# A Nanobody Interface on a DUF6907 Domain-Containing Protein from Nocardioides

The target is a DUF6907 domain-containing protein from Nocardioides; the binder is a nanobody.

Target sequence: MGSRHGQHDPAHAPTWLTAPCPPWCTRSHREQDHPEDRRHQDDGTVVPVVLGRVEPGRLGYLAQAGEVVVQRIRDLPPGAPTWLVIAESERARTPLVLSEESAARLRSALPEPT

Starting nanobody sequence: EVQLVESGGGLVQAGGFLRLSCELRGSTISGYALAWFRQAPGKEREFVAGMDNRTYYAEFVKGRFTISRDNAKSTVYLQMSSLKPEDTAIYFCARGRIFIPTAGILIADYWGRGTQVTVSS

The predicted pose of the binder on its target:
């Protein structure tokens, strides 16, 4: 299924959805959704990465293939902030949950590759 | 304290069916993504099926399994049919708020201990 119909169609929007979905929202919204499930999110992006890992007794970093996921979430009320969730997929770590403003600061802080 | 308890595993012949259950104790299931993973001996844990307000399946499932939930019982189910010997594994349920179903990724905050499924040929 390649289309995002339903969640962007006002004629079929559930009664609790009083403002249109953000353009990035791909979550289906249905009348029967439990209030705690009523939120906007995208499908997420999986970023392949090479992680540097330190091991005891070894100098320098060992390269390890991995994945980082990035997902956009916004709670339902109008004016609620958009959160970017950043997490490594294979390790049970607390995700980094940043406001859009903080994510922009992080993006600006990353040096350009040389 | 949140605890996930799987049940319903067992030995079944190829072509058979099982229904796995995962009860979430100490928590509601609303607001979370719920998923089943499996791990065969010597293999990495892999995504089988998951749900938020929609359901998602790994490609190898090919319509053979159905995930569902009962919010009143705080329970998630995996109905398995047309079972094959390669489905033999320990099946784990997991819960989390961050779910990327297209990649089969759930950033889980709680895991069950697992239930064994063995499919004989």
């Amino acid at each position: 299924m390649g289309s995002r119909h339903g969640q962007h169609d006002p004629a079929h929007a559930p009664t609790w959805l009083t403002a249109p979905c953000p353009p990035w929202c791909t979550r289906s919204h249905r009348e029967q959704d439990h209030p705690e499930d009523r939120r906007h999110q995208d499908d997420g992006t999986v970023v392949p990465v090479v992680l540097g890992r330190v091991e005891p007794g070894r100098l320098g970093y060992l390269a390890q293939a991995g994945e980082v996921v990035v997902q956009r979430i916004r709670d339902l009320p109008p004016g609620a902030p958009t959160w970017l969730v950043i997490a490594e997929s294979e390790r049970a770590r607390t995700p980094l949950v940043l406001s859009e403003e903080s994510a922009a600061r992080l993006r600006s802080a990353l040096p350009e590759p040389t | 304290e949140v605890q996930l308890v799987e049940s319903g595993g067992g030995l079944v012949q190829a072509g058979g069916f099982l229904r796995l259950s995962c009860e979430l104790r100490g928590s509601t299931i609303s607001g979370y993504a719920l998923a089943w993973f499996r791990q065969a001996p010597g293999k990495e844990r892999e995504f089988v099926a998951g749900m938020d307000n929609r359901t998602y399946y790994a490609e190898f499932v090919k319509g053979r399994f159905t995930i569902s939930r009962d919010n009143a019982k705080s329970t998630v189910y995996l109905q398995m049919s047309s079972l094959k010997p390669e489905d033999t594994a320990i099946y784990f349920c997991a819960r989390g708020r961050i779910f990327i179903p297209t990649a089969g990724i759930l950033i889980a905050d709680y895991w069950g201990r697992g239930t064994q499924v063995t499919v004989s040929s």

Every structure and every outcome below is computed, a model's opinion of the interface and not a laboratory measurement. Residues are numbered sequentially along each chain as shown.

## 1. G31D + D52W

Round 1 combined G31D in CDR1 with D52W in CDR2, and the pair was predicted to bind far worse than the starting design, which stayed the reference. In the reference, the backbone of binder Gly31 hydrogen-bonded to the target's Asp37 and Arg39, while binder Asp52 packed against target Arg27 and hydrogen-bonded to target Gln41. The model could not place the variant reliably, so its new contacts are unknown. One plausible factor is bulk: Asp31 put a side chain where glycine had none. The two effects cannot be separated.

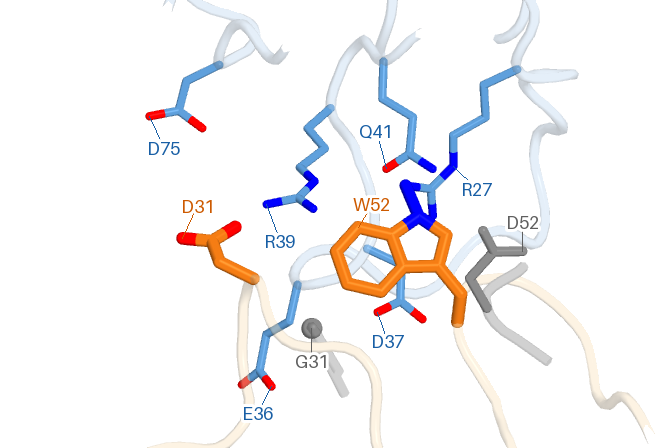
Close-up of G31D and D52W, with old side chains gray, new ones orange, and the target's Arg27, Asp37, Arg39 and Gln41 among the residues in blue. Only one of the repeated predictions is pictured each time, with dashes for its possible hydrogen bonds; the text counts only contacts that most of the models share.

## 2. G31Q + Y32K

Round 2 placed G31Q beside Y32K, both in CDR1. The predicted effect was strongly negative, and the reference was unchanged. Gly31 again gave up its place in a backbone hydrogen-bonding site facing target Asp37 and Arg39. Its neighbor, binder Tyr32, had made only marginal contact with Asp37, so less was at stake there. No trustworthy pose emerged for the variant. Glutamine is uncharged, yet it too adds bulk at position 31, which may have been poorly tolerated; the contribution of Lys32 remains open.

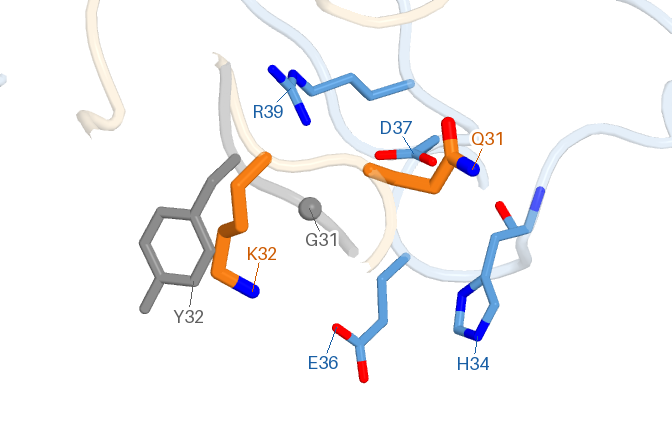
Close-up of G31Q and Y32K, the variant laid onto the earlier design's pose, with the target's His34, Glu36, Asp37 and Arg39.

## 3. I105T + I107N

In round 3, I105T and I107N changed two CDR3 residues together. This double substitution was predicted to destabilize the complex severely, and the starting design remained the reference. There, binder Ile105 packed on the target's Val46, Val69 and Ser89, and binder Ile107 on Val69, Ala87 and Ser89, a largely nonpolar surface formed mainly by strands. The variant's own contacts could not be modelled with confidence. Threonine and asparagine are more polar than isoleucine, which probably suits such a surface less well, but the round does not show which change mattered more.

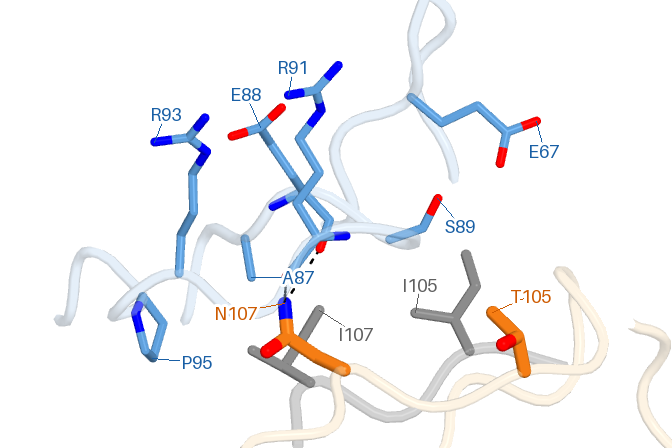
Close-up of I105T and I107N, with the target's Ala87, Ser89 and Pro95 among the residues drawn.

## 4. N53R + I100F

Round 4 joined N53R in CDR2 to I100F in CDR3. The combination ranked worse than the reference and was not carried forward. Binder Asn53 had packed on target Arg27 and Asp33, with side-chain hydrogen bonds to Asp33 and the backbone of Ser28, plus a bond from its own backbone to Arg30. Binder Ile100 had packed on target Gly44, Val69 and Gln71. The variant's pose was too uncertain to read. An arginine at position 53 would sit near target Arg27 and Arg30, where like charges may repel; the share due to Phe100 is unknown.

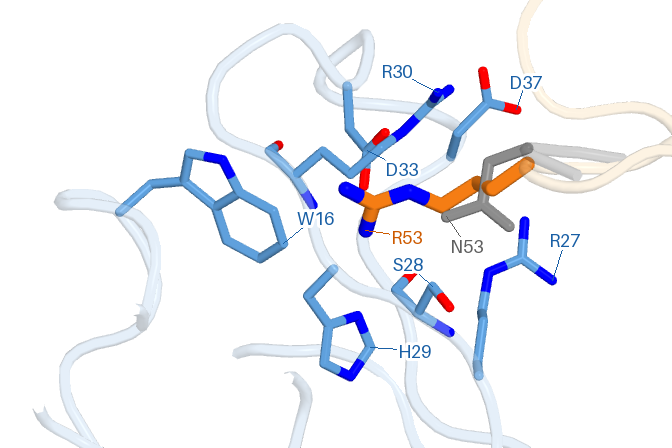
Close-up of N53R, the variant laid onto the earlier design's pose, with the target's Arg27, Ser28, Arg30 and Asp33 among the residues drawn.

## 5. S30F + R54K

Round 5 introduced S30F in CDR1 and R54K in CDR2. Together they were predicted to bind better, and both entered the new reference. Binder Phe30 packed on target His34 and Glu36, the same residues Ser30 had touched. Lys54 kept only a faint contact with target Ser28, where Arg54 had packed and hydrogen-bonded. Elsewhere, the salt bridge from binder Arg69 to target Asp37 and the backbone hydrogen bond from binder Phe99 to target Gln71 disappeared. Phenylalanine's larger aromatic surface may have outweighed these losses, though the pair was not tested apart.

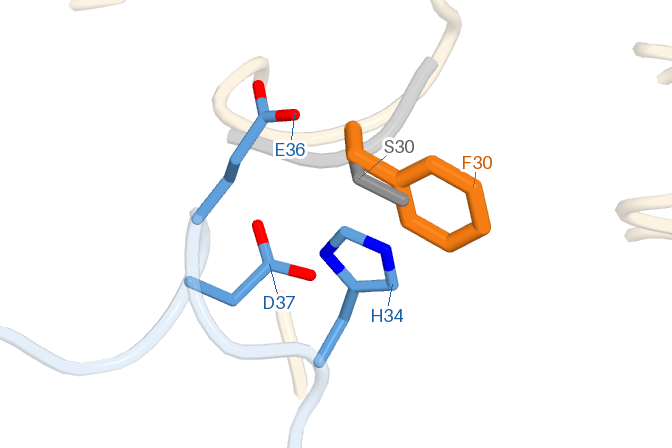
Close-up of S30F, with the target's His34, Glu36 and Asp37.

## 6. G104H

The single substitution of round 6 was G104H, in CDR3. It was predicted to stabilize the complex, and His104 was carried forward. Neither Gly104 nor His104 made a lasting contact with the target, so any benefit must be indirect. Around it, binder Asp52 hydrogen-bonded to target Gln41, the Lys54 side chain to the backbone of target Thr26, and the Phe99 backbone to target Gln71. In exchange, binder Ile105 lost its packing on Val46, and Ile107 its packing on Val69 and Ala87. These mixed changes do not establish why the design improved.

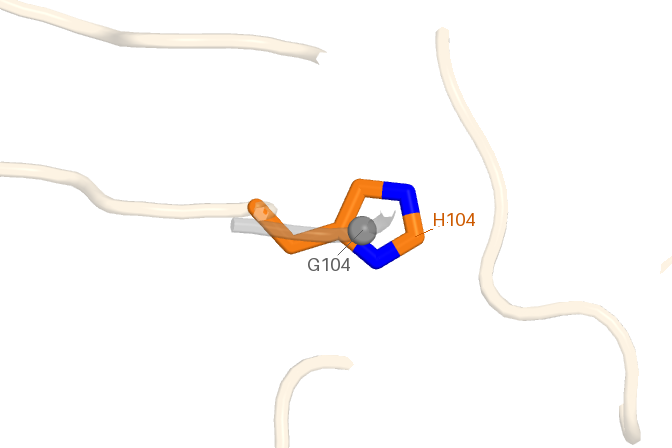
Close-up of G104H, with no target residue near enough to be drawn.

## 7. F30N + I105F

Round 7 tested F30N in CDR1 with I105F in CDR3. The pair ranked worse, leaving the round 6 design as the reference. Asn30 still packed on target His34 but no longer on Glu36. Phe105 packed on target Val69 and Ser89, whereas Ile105 had packed on Ser89 and Ala92. The side chain of binder Thr102 also gained hydrogen bonds to the backbones of target Asp43 and Gly44. Asparagine offers less nonpolar surface than phenylalanine, a possible reason for the decline, but the separate effect of Phe105 cannot be judged.

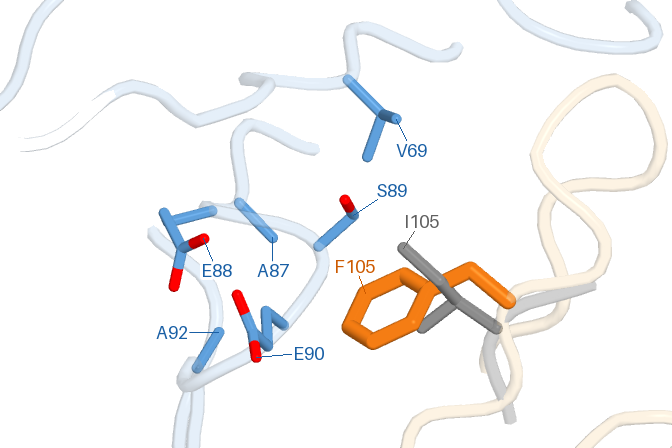
Close-up of I105F, with the target's Val69, Ser89 and Ala92 among the residues drawn.

## 8. F30L

F30L, made alone in round 8, again changed CDR1. The variant was predicted to bind worse, and Phe30 stayed in the reference. Phe30 had packed on both His34, in a target loop, and Glu36, in a target helix; Leu30 retained only the contact with His34. Because this was a single substitution, the decline can be assigned to it. Leucine is nonpolar but smaller and not aromatic, which suggests that greasiness alone does not replace what phenylalanine provides here.

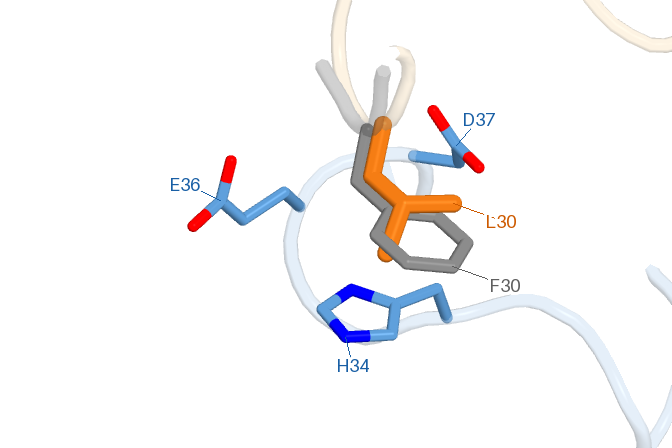
Close-up of F30L, with the target's His34, Glu36 and Asp37.

## 9. T102E

Round 9 made one CDR3 change, T102E. It was predicted to destabilize the complex, and the reference kept Thr102. That threonine had shared a backbone-to-backbone hydrogen bond with target Asp43 and packed on Asp43 and Gly44; Glu102 held no stable contact. The binder's pose also shifted. Ile105 regained packing on target Val46, and Ile107 on Val69 and Ala87, but the hydrogen bonds from Asp52 to Gln41 and from Lys54 to the Thr26 backbone were lost, as was the packing of binder Pro101 on Asp43. Repulsion between acidic Glu102 and Asp43 is a likely contributor.

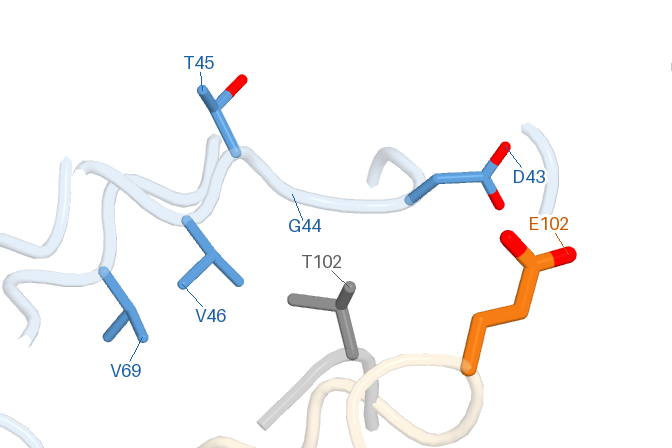
Close-up of T102E, with the target's Asp43, Gly44, Thr45, Val46 and Val69.

## 10. G31K + I100H

Round 10 put G31K in CDR1 together with I100H in CDR3. The variant ranked far worse, so neither residue was kept. In the reference, the Gly31 backbone hydrogen-bonded to target Asp37, and Ile100 packed on the strand residues Val69 and Gln71. No dependable structure was obtained for the variant. Lys31 could in principle have attracted the acidic Asp37, yet the outcome was still poor, in keeping with a penalty for bulk at this position. His100 may also have contributed.

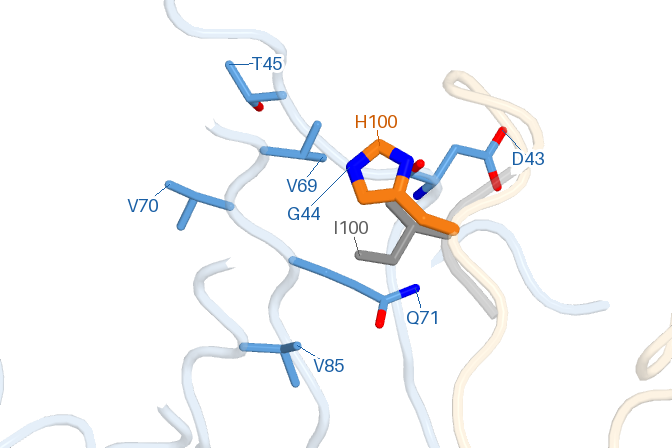
Close-up of I100H, the variant laid onto the earlier design's pose, with the target's Gly44, Val69, Gln71 and Val85 among the residues drawn.

## 11. G31D + Y56L

Round 11 paired G31D with Y56L, a CDR2 substitution. The predicted effect was strongly negative, and the reference did not change. Gly31 supplied the backbone hydrogen bond to target Asp37, whereas binder Tyr56 only grazed target Asp43. The modelled pose of the variant was not reliable enough to show what replaced them. Asp31 brought both a side chain and a negative charge close to Asp37; the added bulk is the explanation that also fits the other residues tried here. Leu56 was never tested separately.

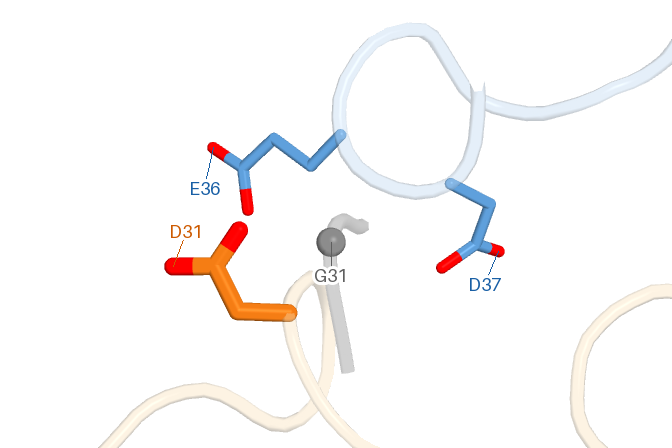
Close-up of G31D, with the target's Glu36 and Asp37.

## 12. F30E + F99H

In round 12, F30E in CDR1 accompanied F99H in CDR3. The pair was predicted to bind far more weakly, and both phenylalanines stayed in the reference. Phe30 had packed on target His34 and Glu36, while Phe99 had hydrogen-bonded to target Gln71 through its backbone. Contacts in the variant could not be determined. Glu30 would have replaced an aromatic surface with a negative charge near the acidic Glu36, a plausible source of strain. What His99 did on its own is unknown.

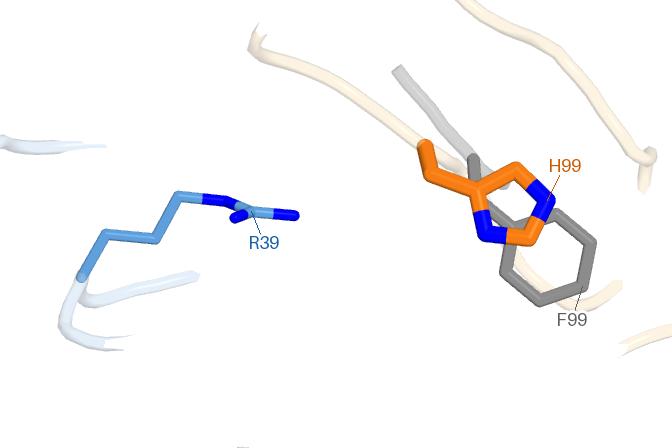
Close-up of F99H, with the target's Arg39.

## 13. T102V + I105L

Round 13 combined two CDR3 substitutions, T102V and I105L. The variant was predicted to bind more tightly, and both changes became part of the reference. Val102 preserved the backbone-to-backbone hydrogen bond with target Asp43 and the packing on Asp43 and Gly44, then extended that packing to the strand residues Thr45 and Val46. Leu105 kept Ser89 but lost Ala92. Valine's nonpolar side chain suits contact with Val46, which may have helped; the contribution of Leu105 was not isolated.

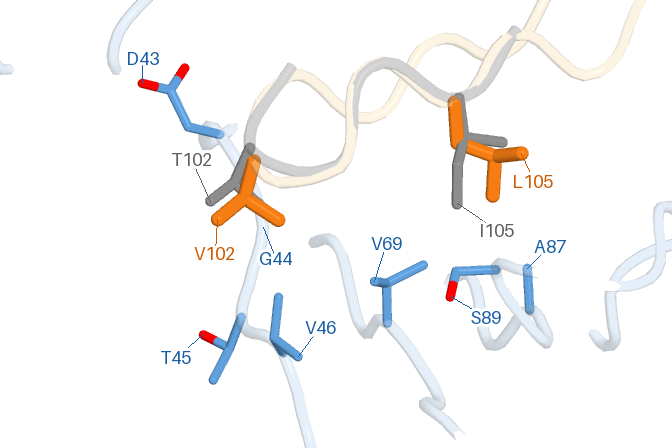
Close-up of T102V and I105L, with the target's Asp43, Gly44, Thr45, Val46 and Ser89 among the residues drawn.

## 14. F30M + L105F

Round 14 set F30M in CDR1 against the updated reference, along with L105F in CDR3. The result ranked far worse and was set aside. Met30 packed on target His34 but not Glu36. Phe105 reached more widely than Leu105, packing on Val69, Glu88 and Ser89 instead of Ser89 alone. The Asn53 side chain also gained a hydrogen bond to target Arg27, and binder Arg69 a salt bridge with Asp37. These gains do not explain so large a decline; the loss of the aromatic ring at position 30 may be part of it.

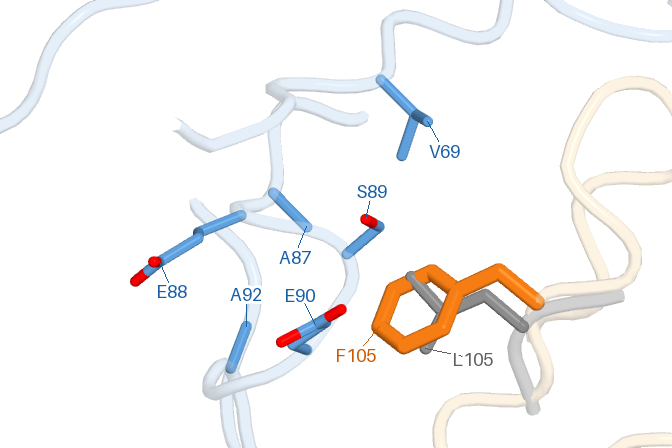
Close-up of L105F, with the target's Val69, Glu88 and Ser89 among the residues drawn.

## 15. F30L

Round 15 repeated F30L, now in the background carrying Val102 and Leu105. It was predicted to bind worse, and Phe30 was retained. As in the earlier background, Leu30 packed on target His34 but lost Glu36. Packing between binder Lys54 and target Arg27 vanished as well. The agreement between two backgrounds strengthens the inference that leucine's smaller, non-aromatic side chain is a poor substitute at this position.

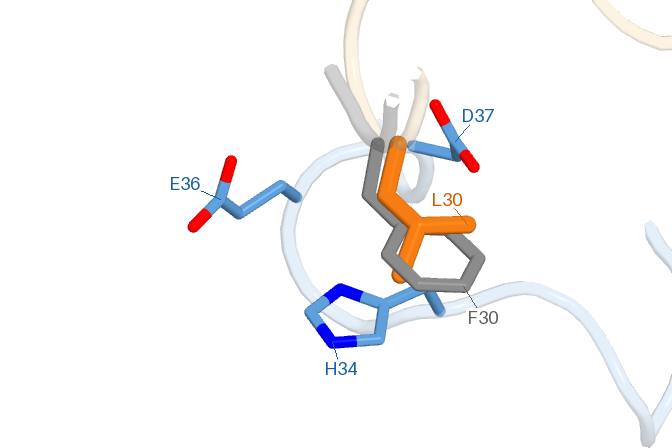
Close-up of F30L in the updated design, with the target's His34, Glu36 and Asp37.

## 16. F30S + D52N

Round 16 returned position 30 to its original residue with F30S and added D52N in CDR2. The pair was predicted to destabilize the complex, so the reference stood. Ser30 packed only on target His34. Asn52 still packed on target Arg27 but lost both the salt bridge to it and the hydrogen bond to Gln41. Compensating contacts appeared: Asn53 hydrogen-bonded to Asp33, Lys54 packed on Ser28, and binder Arg69 formed a salt bridge with Asp37. Replacing charged aspartate with neutral asparagine accounts for the missing salt bridge, but not necessarily for the whole decline.

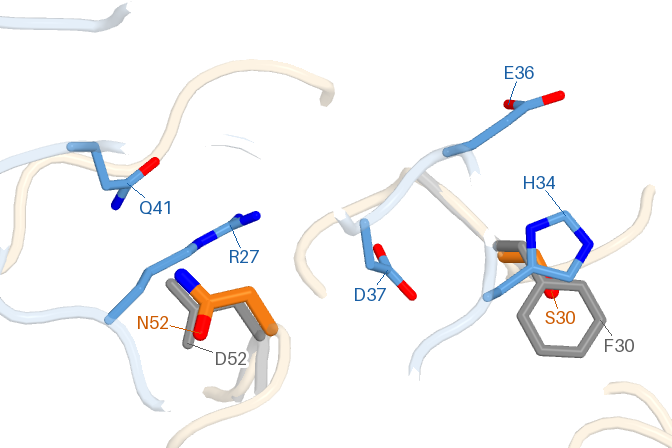
Close-up of F30S and D52N, with the target's Arg27, His34, Glu36 and Gln41 among the residues drawn.

## 17. F30S + I100Q

Round 17 joined F30S to I100Q in CDR3. The variant ranked far worse, and the reference was retained. Ser30 again lost target Glu36 while keeping His34. Gln100 still packed on Val69 and Gln71, and its side chain even gained a hydrogen bond to the backbone of Val85; Val102 added packing on Val69. Yet Asp52 lost its packing and salt bridge with Arg27, and Asn53 its packing on the same residue. Glutamine's polarity may fit poorly beside Val69, despite the new bond, but Ser30 could also have contributed.

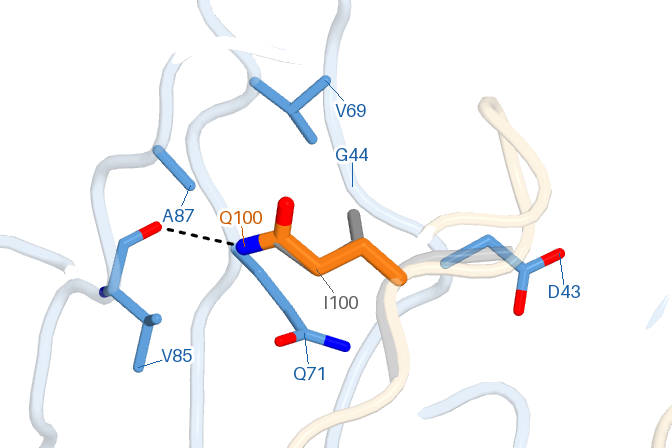
Close-up of I100Q, with the target's Val69, Gln71 and Val85 among the residues drawn.

## 18. N53S + I98W

Round 18 brought together N53S in CDR2 and I98W in CDR3. The predicted effect was positive, and both substitutions were carried forward. Ser53 kept the packing on target Arg27 and Ser28 and the side-chain hydrogen bond to the Ser28 backbone, while its own backbone bonded to Arg30. Trp98 packed on Val85, as Ile98 had, and also on Pro95 and Val97. Asp52 and Lys54 lost their packing on Arg27. Tryptophan's large aromatic surface may favor this nonpolar patch, though the share due to Ser53 is unresolved.

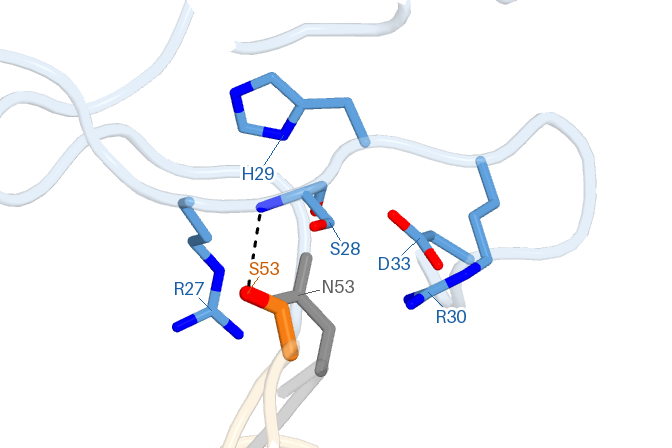
Close-up of N53S, with the target's Arg27, Ser28, Arg30 and Asp33 among the residues drawn.

## 19. F30S + D52S

Round 19 tested F30S with D52S. Together they were predicted to bind far worse, and the round 18 design remained the reference. Phe30 had packed on target His34 and Glu36, and Asp52 had hydrogen-bonded to Gln41; neither serine held a steady contact. The pose shifted, and Trp98 lost its packing on Val97. Serine is smaller than either residue it replaced, so lost reach is a reasonable partial explanation, with the two positions still entangled.

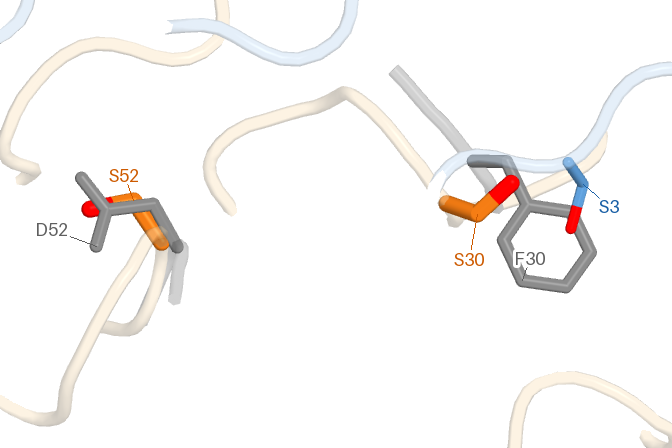
Close-up of F30S and D52S, the old binder laid onto the new pose, with the target's Ser3.

## The final design

The best design overall was the one from round 18, carrying S30F, N53S, R54K, I98W, T102V, G104H and I105L. It was predicted to bind far better than the starting nanobody, and its modelled interface was confident.

Final nanobody sequence: EVQLVESGGGLVQAGGFLRLSCELRGSTIFGYALAWFRQAPGKEREFVAGMDSKTYYAEFVKGRFTISRDNAKSTVYLQMSSLKPEDTAIYFCARGRWFIPVAHLLIADYWGRGTQVTVSS

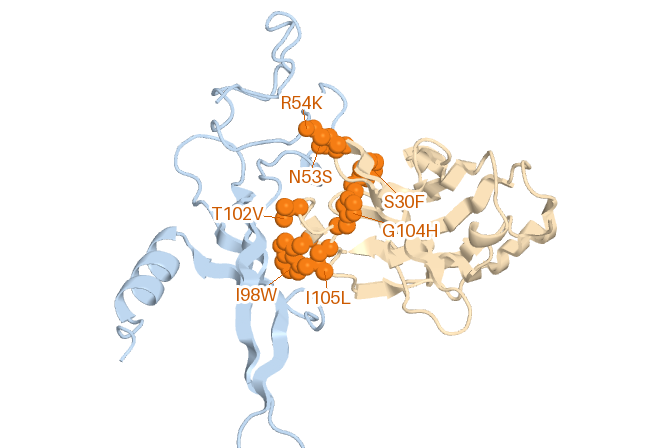
The whole final complex, with the target pale blue, the binder pale orange, and the side chains that differ from the start shown as orange spheres.

## What this target wants from a binder

The predictions favor phenylalanine at binder position 30, against the target's His34 and Glu36. Leucine ranked worse alone in two backgrounds; asparagine, methionine, glutamate and serine also fared worse, though always with a partner substitution. At position 31, they favor keeping glycine, whose backbone bonds to Asp37. Aspartate, glutamine and lysine all accompanied large declines, but never alone.

In CDR2, Asp52 is worth keeping for its polar contact with Gln41; every replacement tried came in a losing pair. Small, polar Ser53 suits the Arg27–Ser28–Arg30 loop, while arginine there is a risk.

In CDR3, the strand surface around Val69, Val85 and Val97 appears to call for nonpolar side chains: tryptophan at 98, isoleucine at 100 and valine at 102, the last also meeting Asp43 and Val46. Glutamate at 102 was unfavorable on its own. Leucine at 105 belongs to a winning pair, whereas threonine and phenylalanine there appeared only in losing ones. Histidine at 104 helped alone, for reasons the contacts do not reveal.

The main things to avoid are side chains at position 31, acidic groups facing Asp43, and polar replacements in the nonpolar CDR3 contacts. Extra contacts alone are no guarantee: some variants gained them and still ranked worse.